# Designing a nanobody against a Bacillaceae acylphosphatase

The nanobody covers a patch of acylphosphatase where a helix runs beside the edge of a β-sheet, mixing hydrophobic side chains with charged ones. All structures and binding effects described here are computed, and none comes from experiment.

Target sequence: MKRVHVIVEGRVQGVGFRYFVQHEALKRQLTGWVKNNDDGTVEMEVQGNESALQLFLDTIEAGTMFAKVARMHIEPRDVRSDEKQFRIMYGSGF

Starting nanobody: QVQLQESGGGLVQPGGSLRLSCAASGLSISGASLSWYRQAPGKERELVATTNDLPNRPQYADSVKGRFTISRDNAKNTVSLQMNSLKPEDTAVYYCNLFRYRPGSLDDYWGQGTQVTVSS

In silico complex, binder last:
């Protein structure tokens, strides 16, 4: 069980990226949250099985037709025992 | 073979200072998240400080903010923890951790730990 904090830079806001992140996390039974930052980056914390987390990060880094990841900055975090969802924080019109 | 080697632990009086160092061998620390963790007797291991390579934004546990400073030297392949104004509650084994994501790979390496004891 591992938890990571991720900042994503690139063409990642207004292109459905947070919903893509949530979908890929839920598919892999990962918990956490994702949000848009005011500086145009996307921030998330993601927790789960190490193999699932690696595959999730590979998928996110690859992006989509519209979302292009330029850089990811990843740090470890302490695992949380009470987390059961993957939430989008601060609603967005995109 | 990847190895992380901590040094600088020891016995110190309250209010004193120590500097921990962690030397990596077998891979470059460039692009990695480097962290210090600690485990006190009877407690769970906790994150103390972490730093990424880019952006370089050190993060600290609330209990050590303003007293501890993490720094990295990519040229020397080391990460350090300057610990000032030490308190008895800082007594723990301190572990260095290297964490790096690359496509297809998730690196997670640990040092053996170094004891820090703060006692009068």
């Amino acid at each position: 069980m591992k938890r990571v904090h991720v900042i994503v830079e690139g063409r990642v806001q207004g292109v459905g990226f947070r919903y893509f992140v949530q979908h890929e996390a839920l598919k892999r039974q990962l918990t956490g949250w994702v949000k848009n930052n005011d500086d145009g980056t996307v921030e998330m914390e993601v927790q789960g099985n190490e193999s699932a987390l690696q595959l999730f990060l590979d998928t996110i880094e690859a992006g989509t037709m519209f979302a292009k990841v330029a850089r990811m900055h990843i740090e470890p975090r302490d695992v949380r025992s009470d987390e059961k969802q993957f939430r989008i924080m601060y609603g967005s019109g995109f | 073979q990847v190895q992380l080697q901590e040094s600088g632990g020891g016995l110190v009086q309250p209010g004193g200072s120590l500097r921990l160092s962690c030397a990596a061998s077998g891979l470059s620390i460039s692009g990695a998240s480097l962290s210090w963790y600690r485990q006190a007797p009877g407690k769970e291991r906790e994150l103390v400080a972490t730093t990424n390579d880019l952006p370089n934004r050190p993060q600290y546990a609330d209990s050590v903010k303003g007293r501890f400073t993490i720094s990295r030297d990519n040229a020397k392949n080391t990460v350090s923890l300057q610990m000032n104004s030490l308190k008895p509650e800082d007594t723990a084994v301190y572990y260095c951790n290297l964490f790096r994501y690359r496509p297809g790979s998730l690196d997670d390496y640990w040092g053996q730990g170094t004891q820090v004891t703060v006692s009068s």

Residues are numbered sequentially along each chain, without an antibody numbering scheme. Initially, the binder's CDR2 loop meets the target's edge strand at His73 and Glu75, while CDR3 reaches the helix and the sheet beside it. Each variant makes one replacement in the template, the best design so far, and is compared with it.

## 1. N52G

The binder's Asn52, in CDR2, rests against the target's Glu75. What happens when its side chain is removed?

Prediction: Affinity is computed to rise sharply, and N52G becomes the template. Gly52 hydrogen-bonds to Glu75 through its backbone. The binder's Ser33 now touches Glu75, and Asp53 hydrogen-bonds to the target's His73, although other CDR2 contacts with His73 are lost or rearranged. Glycine probably lets the loop settle closer to the strand.

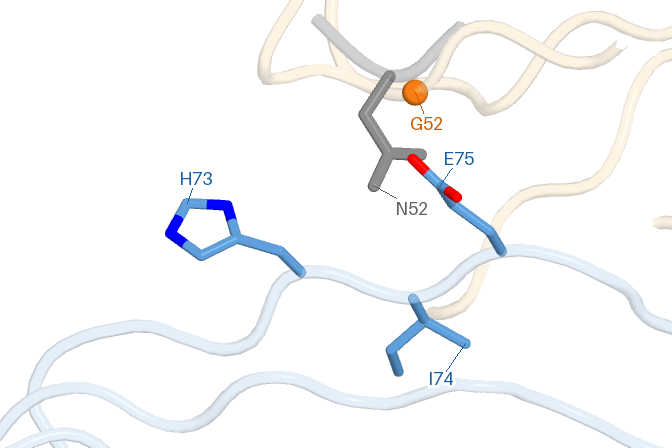
N52G near the target's His73, Ile74 and Glu75, with the old side chain gray, the new residue orange and target residues blue. The close-ups each come from a single predicted structure, whose polar contacts are dashed; the text goes by what most predictions agree on, which may be fewer bonds.

## 2. R57Y

The binder's Arg57, in CDR2, only grazes the target's Ile7. How does an aromatic ring fare here?

Prediction: The variant ranks far lower. Tyr57 hydrogen-bonds to the target's His5 and Arg77 and leans on Glu75, which also gains a bond from the binder's Ser33. However, Gly52 loses its backbone bond, so the new contacts may come at the expense of the loop's fit.

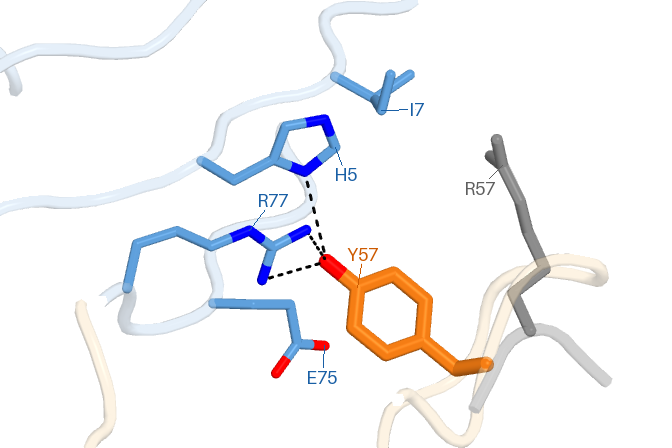
R57Y with the target's His5, Ile7, Glu75 and Arg77.

## 3. L54P

The binder's Leu54, in CDR2, lies against the target's His73. What does proline do in its place?

Prediction: Predicted affinity falls steeply. Pro54 makes a backbone hydrogen bond to His73, but the leucine's side-chain contact is gone. Proline may also force an awkward shape on the loop.

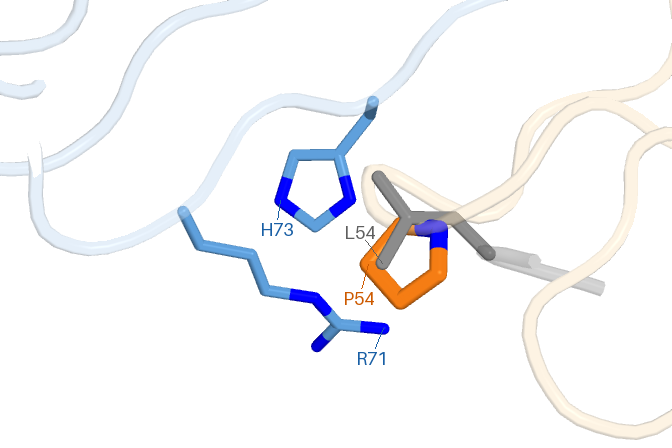
L54P beside the target's Arg71 and His73.

## 4. R102P

In CDR3, the binder's Arg102 has only marginal contact with the target's Asp58. How does the loop respond to proline?

Prediction: The replacement is computed to be highly unfavorable, and no reliable binding arrangement emerges. So little contact hardly explains this. Proline restricts the backbone and removes its amide hydrogen, which could distort CDR3.

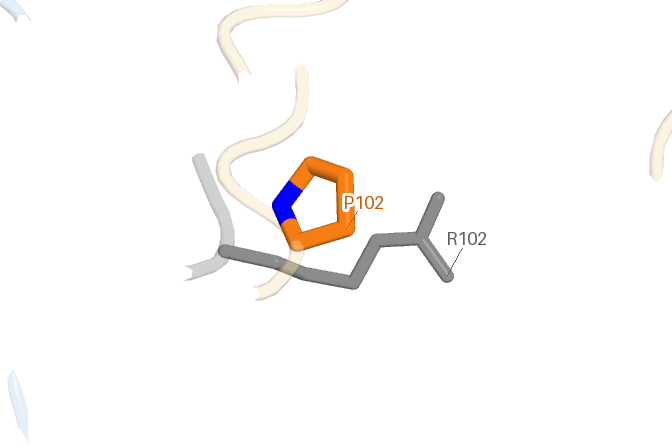
R102P, with no target residue near enough to be drawn.

## 5. G52Y

The binder's Gly52 bonds to the target's Glu75 through its backbone. What follows from adding a large ring?

Prediction: This variant ranks well below the template. Tyr52 touches the target's His73 and Glu75, but the backbone bond disappears. The binder's Asp53 and Leu54 lose His73, and framework Leu47 loses a backbone bond to the target's Asp78. The ring probably displaces the loop from the strand.

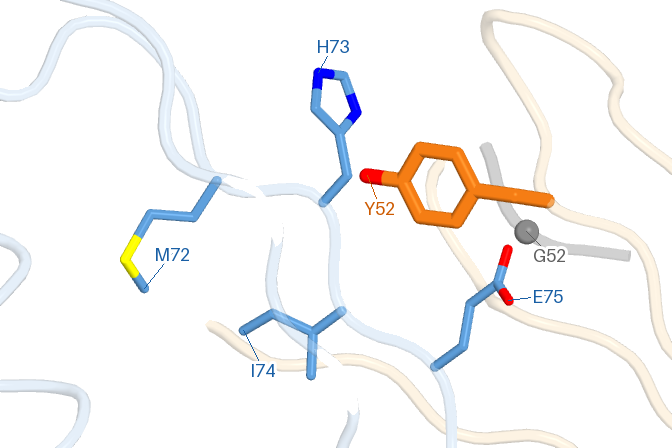
G52Y along the target's Met72, His73, Ile74 and Glu75.

## 6. D108E

The binder's Asp108, in CDR3, sits against the target's Lys2 and forms a salt bridge with it. Does one extra methylene matter?

Prediction: Predicted affinity rises, and D108E joins the template. Glu108 keeps the salt bridge, while the binder's Leu47 gains contact with the target's Arg77. The longer side chain may reach the lysine more comfortably, allowing the binder to adjust its seating.

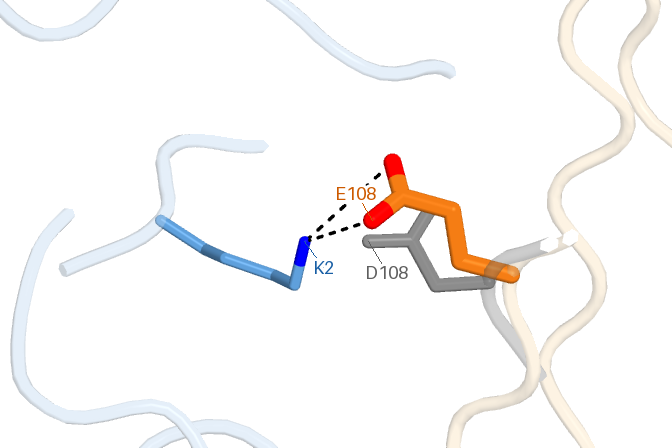
D108E facing the target's Lys2.

## 7. L54I

The binder's Leu54 rests on the target's His73. What is the effect of moving its branch nearer the backbone?

Prediction: The ranking is essentially unchanged, and leucine stays. Ile54 only brushes His73, so that close contact seems dispensable. This suggests that proline's penalty came mainly from its backbone constraints.

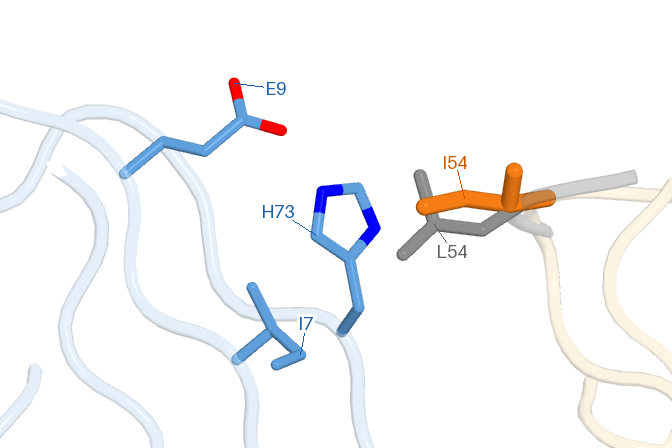
L54I with the target's Ile7, Glu9 and His73.

## 8. Y101G

The binder's Tyr101, in CDR3, lies between the target's helix and edge strand, touching Leu57, Asp58, Met72 and Ile74. It hydrogen-bonds to both the side chain and backbone of Asp58. What happens with glycine here?

Prediction: Predicted affinity drops drastically, and the complex can no longer be modelled with confidence. Tyrosine can both cover hydrophobic surface and make polar bonds, so removing it probably takes away an anchor.

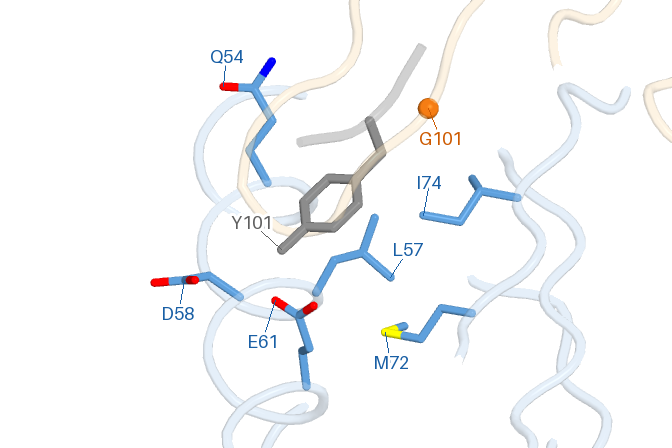
Y101G amid the target's Leu57, Asp58, Met72 and Ile74.

## 9. L106I

The binder's Leu106, in CDR3, meets Leu53 and Gln54 on the target's helix. How does its isomer compare?

Prediction: The two rank about equally, so the template keeps leucine. Ile106 touches only Gln54, to which the binder's Gly104 adds a backbone hydrogen bond. The gain and loss may offset each other.

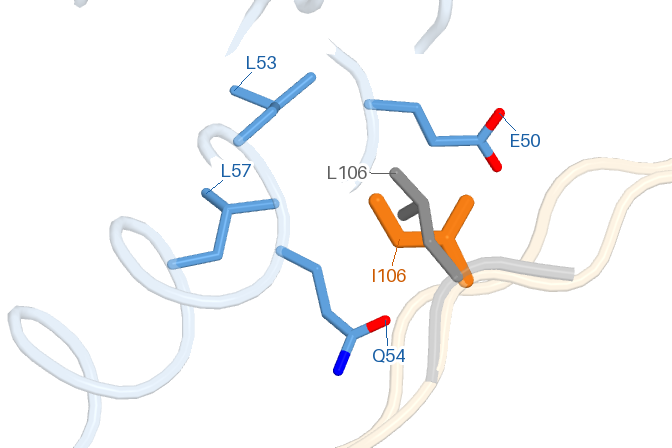
L106I beside the target's Glu50, Leu53, Gln54 and Leu57.

## 10. S35R

The binder's Ser35, in CDR1, scarcely reaches the target's Pro76. What does a long, positive side chain bring?

Prediction: S35R is computed to be strongly unfavorable. Arg35 reaches Pro76, and the binder's Ser33 trades close contact with the target's Glu75 for a hydrogen bond. Framework Leu47, however, loses both the target's Arg77 and Asp78. Arginine may wedge this side of the interface open.

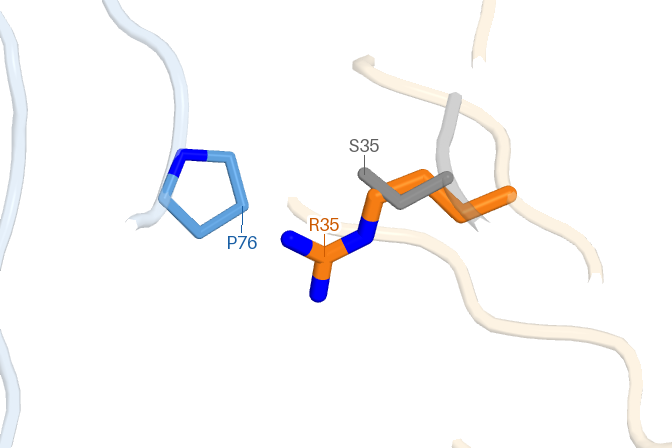
S35R opposite the target's Pro76.

## 11. Y101W

The binder's Tyr101 touches the target's Leu57, Met72 and Ile74 and hydrogen-bonds to Asp58. How does a larger aromatic side chain fit?

Prediction: Predicted affinity falls, though less than with glycine. Trp101 keeps the hydrophobic contacts and the bond to Asp58's side chain, and also reaches the target's Glu61. It loses the bond to Asp58's backbone, suggesting that tyrosine's hydroxyl placement matters more than added surface.

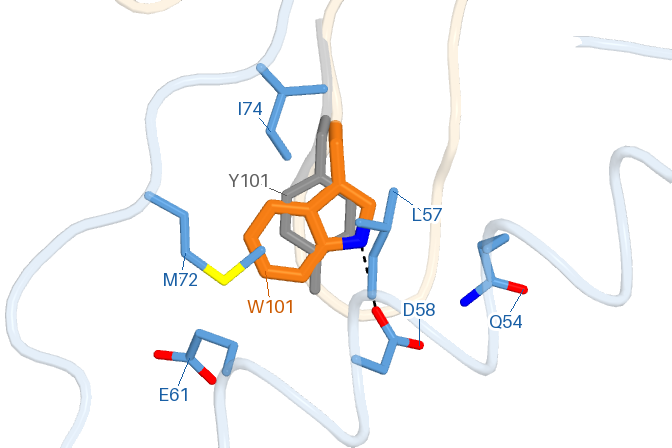
Y101W among the target's Leu57, Asp58, Glu61, Met72 and Ile74.

## 12. G52L

The binder's Gly52 meets the target's Glu75 with a backbone hydrogen bond. What about an aliphatic side chain here?

Prediction: Leucine ranks lower, though its penalty is smaller than tyrosine's. Leu52 touches the target's His73 and Glu75 without the backbone bond. The binder's Leu54 and Pro55 revert to their starting contacts with His73, suggesting that a side chain pushes CDR2 back toward its original arrangement.

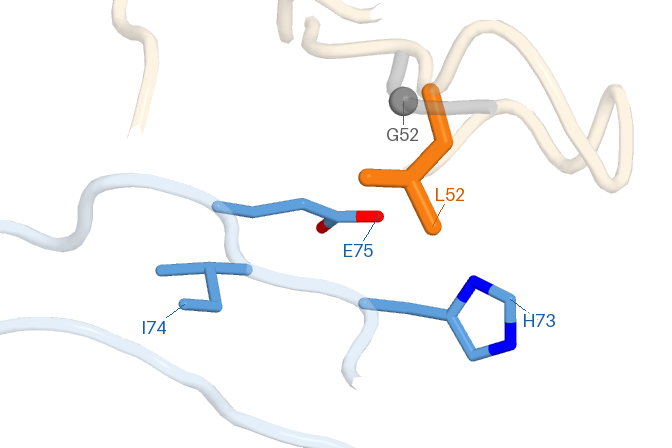
G52L next to the target's His73, Ile74 and Glu75.

## 13. F99E

The binder's Phe99, in CDR3, covers the target's Val4, Ile74 and Pro76. How does glutamate fare, with the target's Lys2 nearby?

Prediction: Computed affinity falls dramatically, leaving no dependable model of the complex. Burying a carboxylate against this hydrophobic patch would strip away its water, a cost the lysine apparently cannot repay.

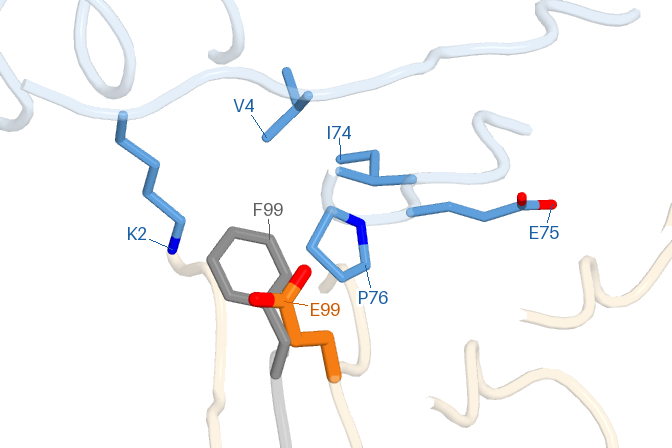
F99E with the target's Lys2, Val4, Ile74 and Pro76.

## 14. S33N

The binder's Ser33, in CDR1, sits against the target's Glu75. What changes with a somewhat larger polar residue?

Prediction: The variant ranks much lower. Asn33 touches both Glu75 and the target's Pro76, but the binder's Gly52 loses its backbone bond. The amide probably crowds the space where CDR1 and CDR2 meet the strand.

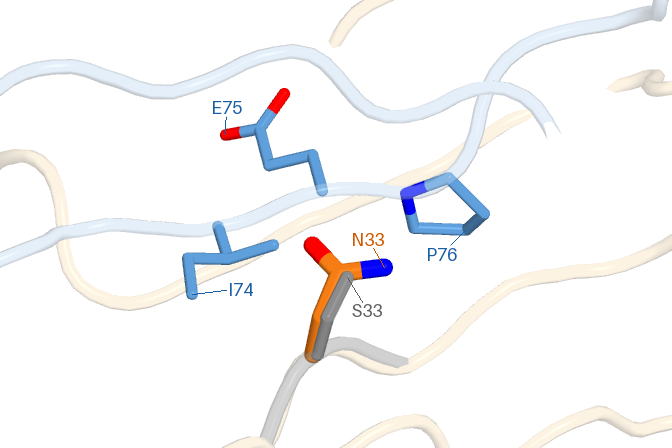
S33N near the target's Ile74, Glu75 and Pro76.

## 15. F99L

The binder's Phe99 spreads over the target's Val4, Ile74 and Pro76. What does a smaller hydrophobic residue do?

Prediction: The replacement is computed to be favorable, and F99L enters the template. Leu99 retains only Pro76, but the binder's Asp53 gains a salt bridge to the target's Arg71, and Leu106 reaches the target's Leu57. Less bulk may let both loops settle while keeping this spot nonpolar.

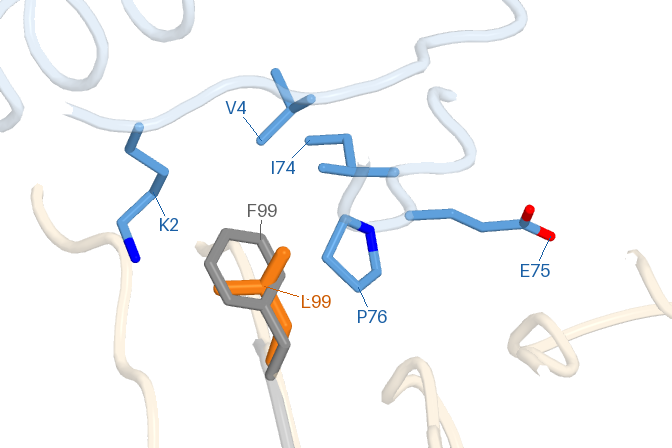
F99L with the target's Val4, Ile74 and Pro76.

## 16. T51S

The binder's Thr51, in CDR2, makes only glancing contact with the target's Glu75. Does removing its methyl group matter?

Prediction: Predicted affinity holds about level, and threonine stays. Ser51 has no consistent target contact. The binder's Thr50 now touches Glu75, while Gly52 loses its backbone bond. That bond alone therefore seems not to decide the ranking.

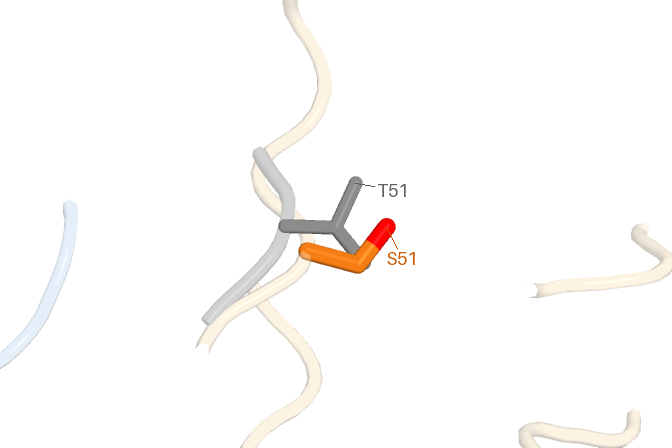
T51S, with no target residue within drawing range.

## 17. Y101T

The binder's Tyr101 bonds to the target's Asp58 while its ring meets Leu57, Met72 and Ile74. How does a short hydroxyl-bearing side chain compare?

Prediction: Threonine ranks far lower and, like glycine, yields no credible placement on the target. The ring is probably needed both to fill the space and to carry the hydroxyl out to Asp58.

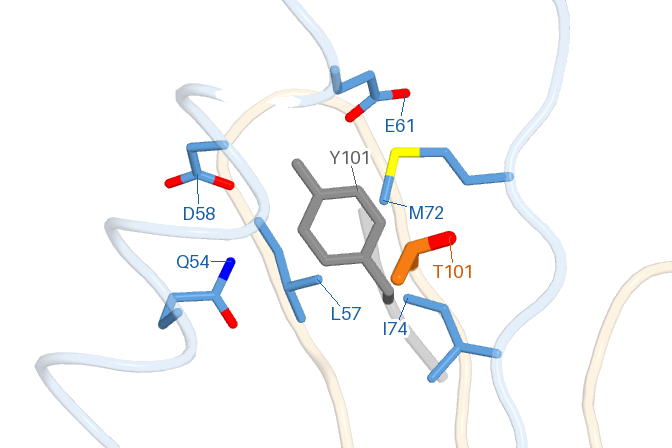
Y101T with the target's Leu57, Asp58, Met72 and Ile74.

## 18. T51V

The binder's Thr51 lies at the fringe of the target's Glu75. What if its hydroxyl becomes a methyl group?

Prediction: The effect is computed to be roughly neutral, leaving the template as it is. Val51 still only skims Glu75. The binder's Asp53 loses the target's Arg71 and His73, while Leu54 and Pro55 resume their starting contacts and Ser33 bonds to the backbone of the target's Ile74. These shifts may balance out.

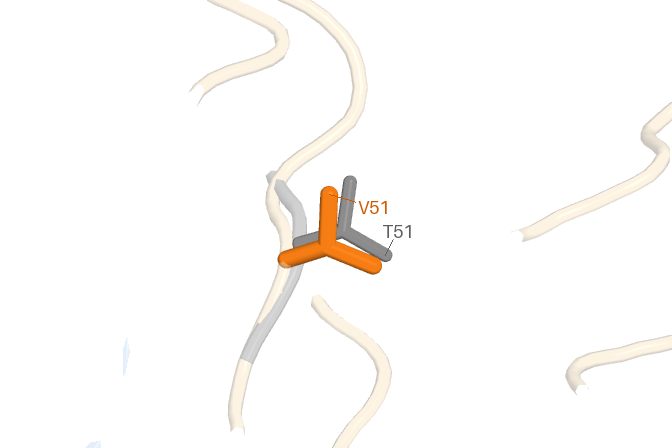
T51V, with no target residue close enough to appear.

## 19. G52R

The binder's Gly52 offers its backbone to the target's acidic Glu75. What does a positive side chain do here?

Prediction: Predicted affinity falls, so glycine stays. Arg52 forms a salt bridge with Glu75, hydrogen-bonds to the target's His5, and touches Ile7 and His73. Yet the backbone bond is lost, along with the bonds from the binder's Asp53 to the target's Arg71 and His73. Even a complementary charge seems unable to make up for displacing the loop.

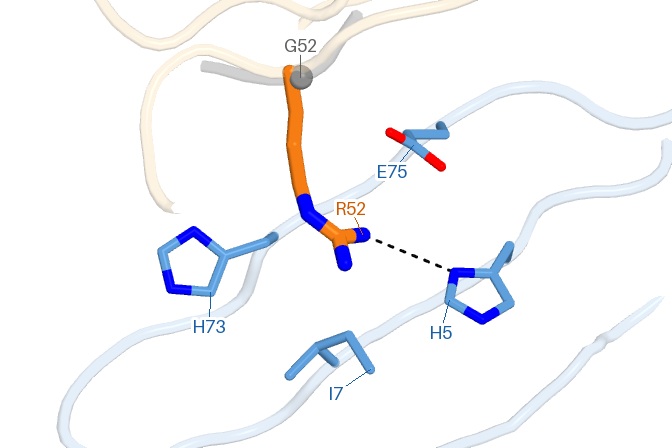
G52R with the target's His5, Ile7, His73 and Glu75.

## What this target wants from a binder

The best design is N52G+F99L+D108E. It ranks far above the starting nanobody, and its interface is modelled with confidence.

Final sequence: QVQLQESGGGLVQPGGSLRLSCAASGLSISGASLSWYRQAPGKERELVATTGDLPNRPQYADSVKGRFTISRDNAKNTVSLQMNSLKPEDTAVYYCNLLRYRPGSLDEYWGQGTQVTVSS

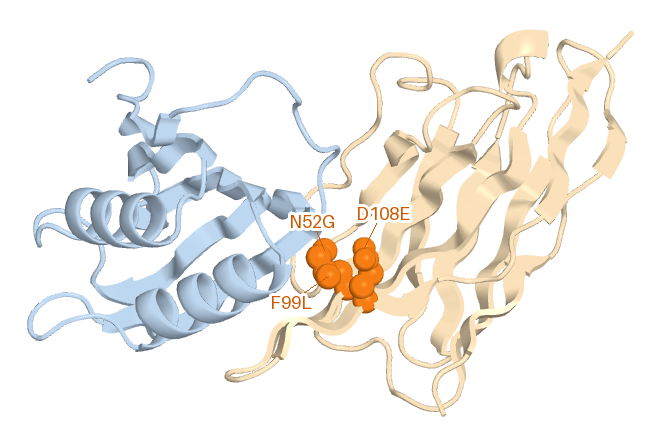
The final complex, with the target pale blue, the binder pale orange and the side chains that differ from the start as orange spheres.

Between the target's helix and edge strand, the predictions favor tyrosine at binder position 101, with its ring against Leu57, Met72 and Ile74 and its hydroxyl bonded to Asp58. They also favor leucine at 99, over the target's Pro76, and glutamate at 108, paired with the target's Lys2. Leucine and isoleucine serve about equally at binder positions 54 and 106, and position 51 tolerates serine, threonine or valine.

Along the edge strand, the predictions favor a close approach, with glycine at binder position 52 and small serines at 33 and 35. In the final model, the binder's Asp53 engages the target's Arg71 and His73, while framework Tyr37 and Leu47 meet the target's Pro76 and Asp78, although these binder positions were never varied.

The predictions argue against a side chain at binder position 52, bulkier residues at 33 or 35, tyrosine at 57, proline at 54 or 102, a negative charge at 99, and giving up the tyrosine at 101. Several lower-ranked variants gain contacts at the replaced residue while losing them nearby, so judge each replacement by how the whole interface settles.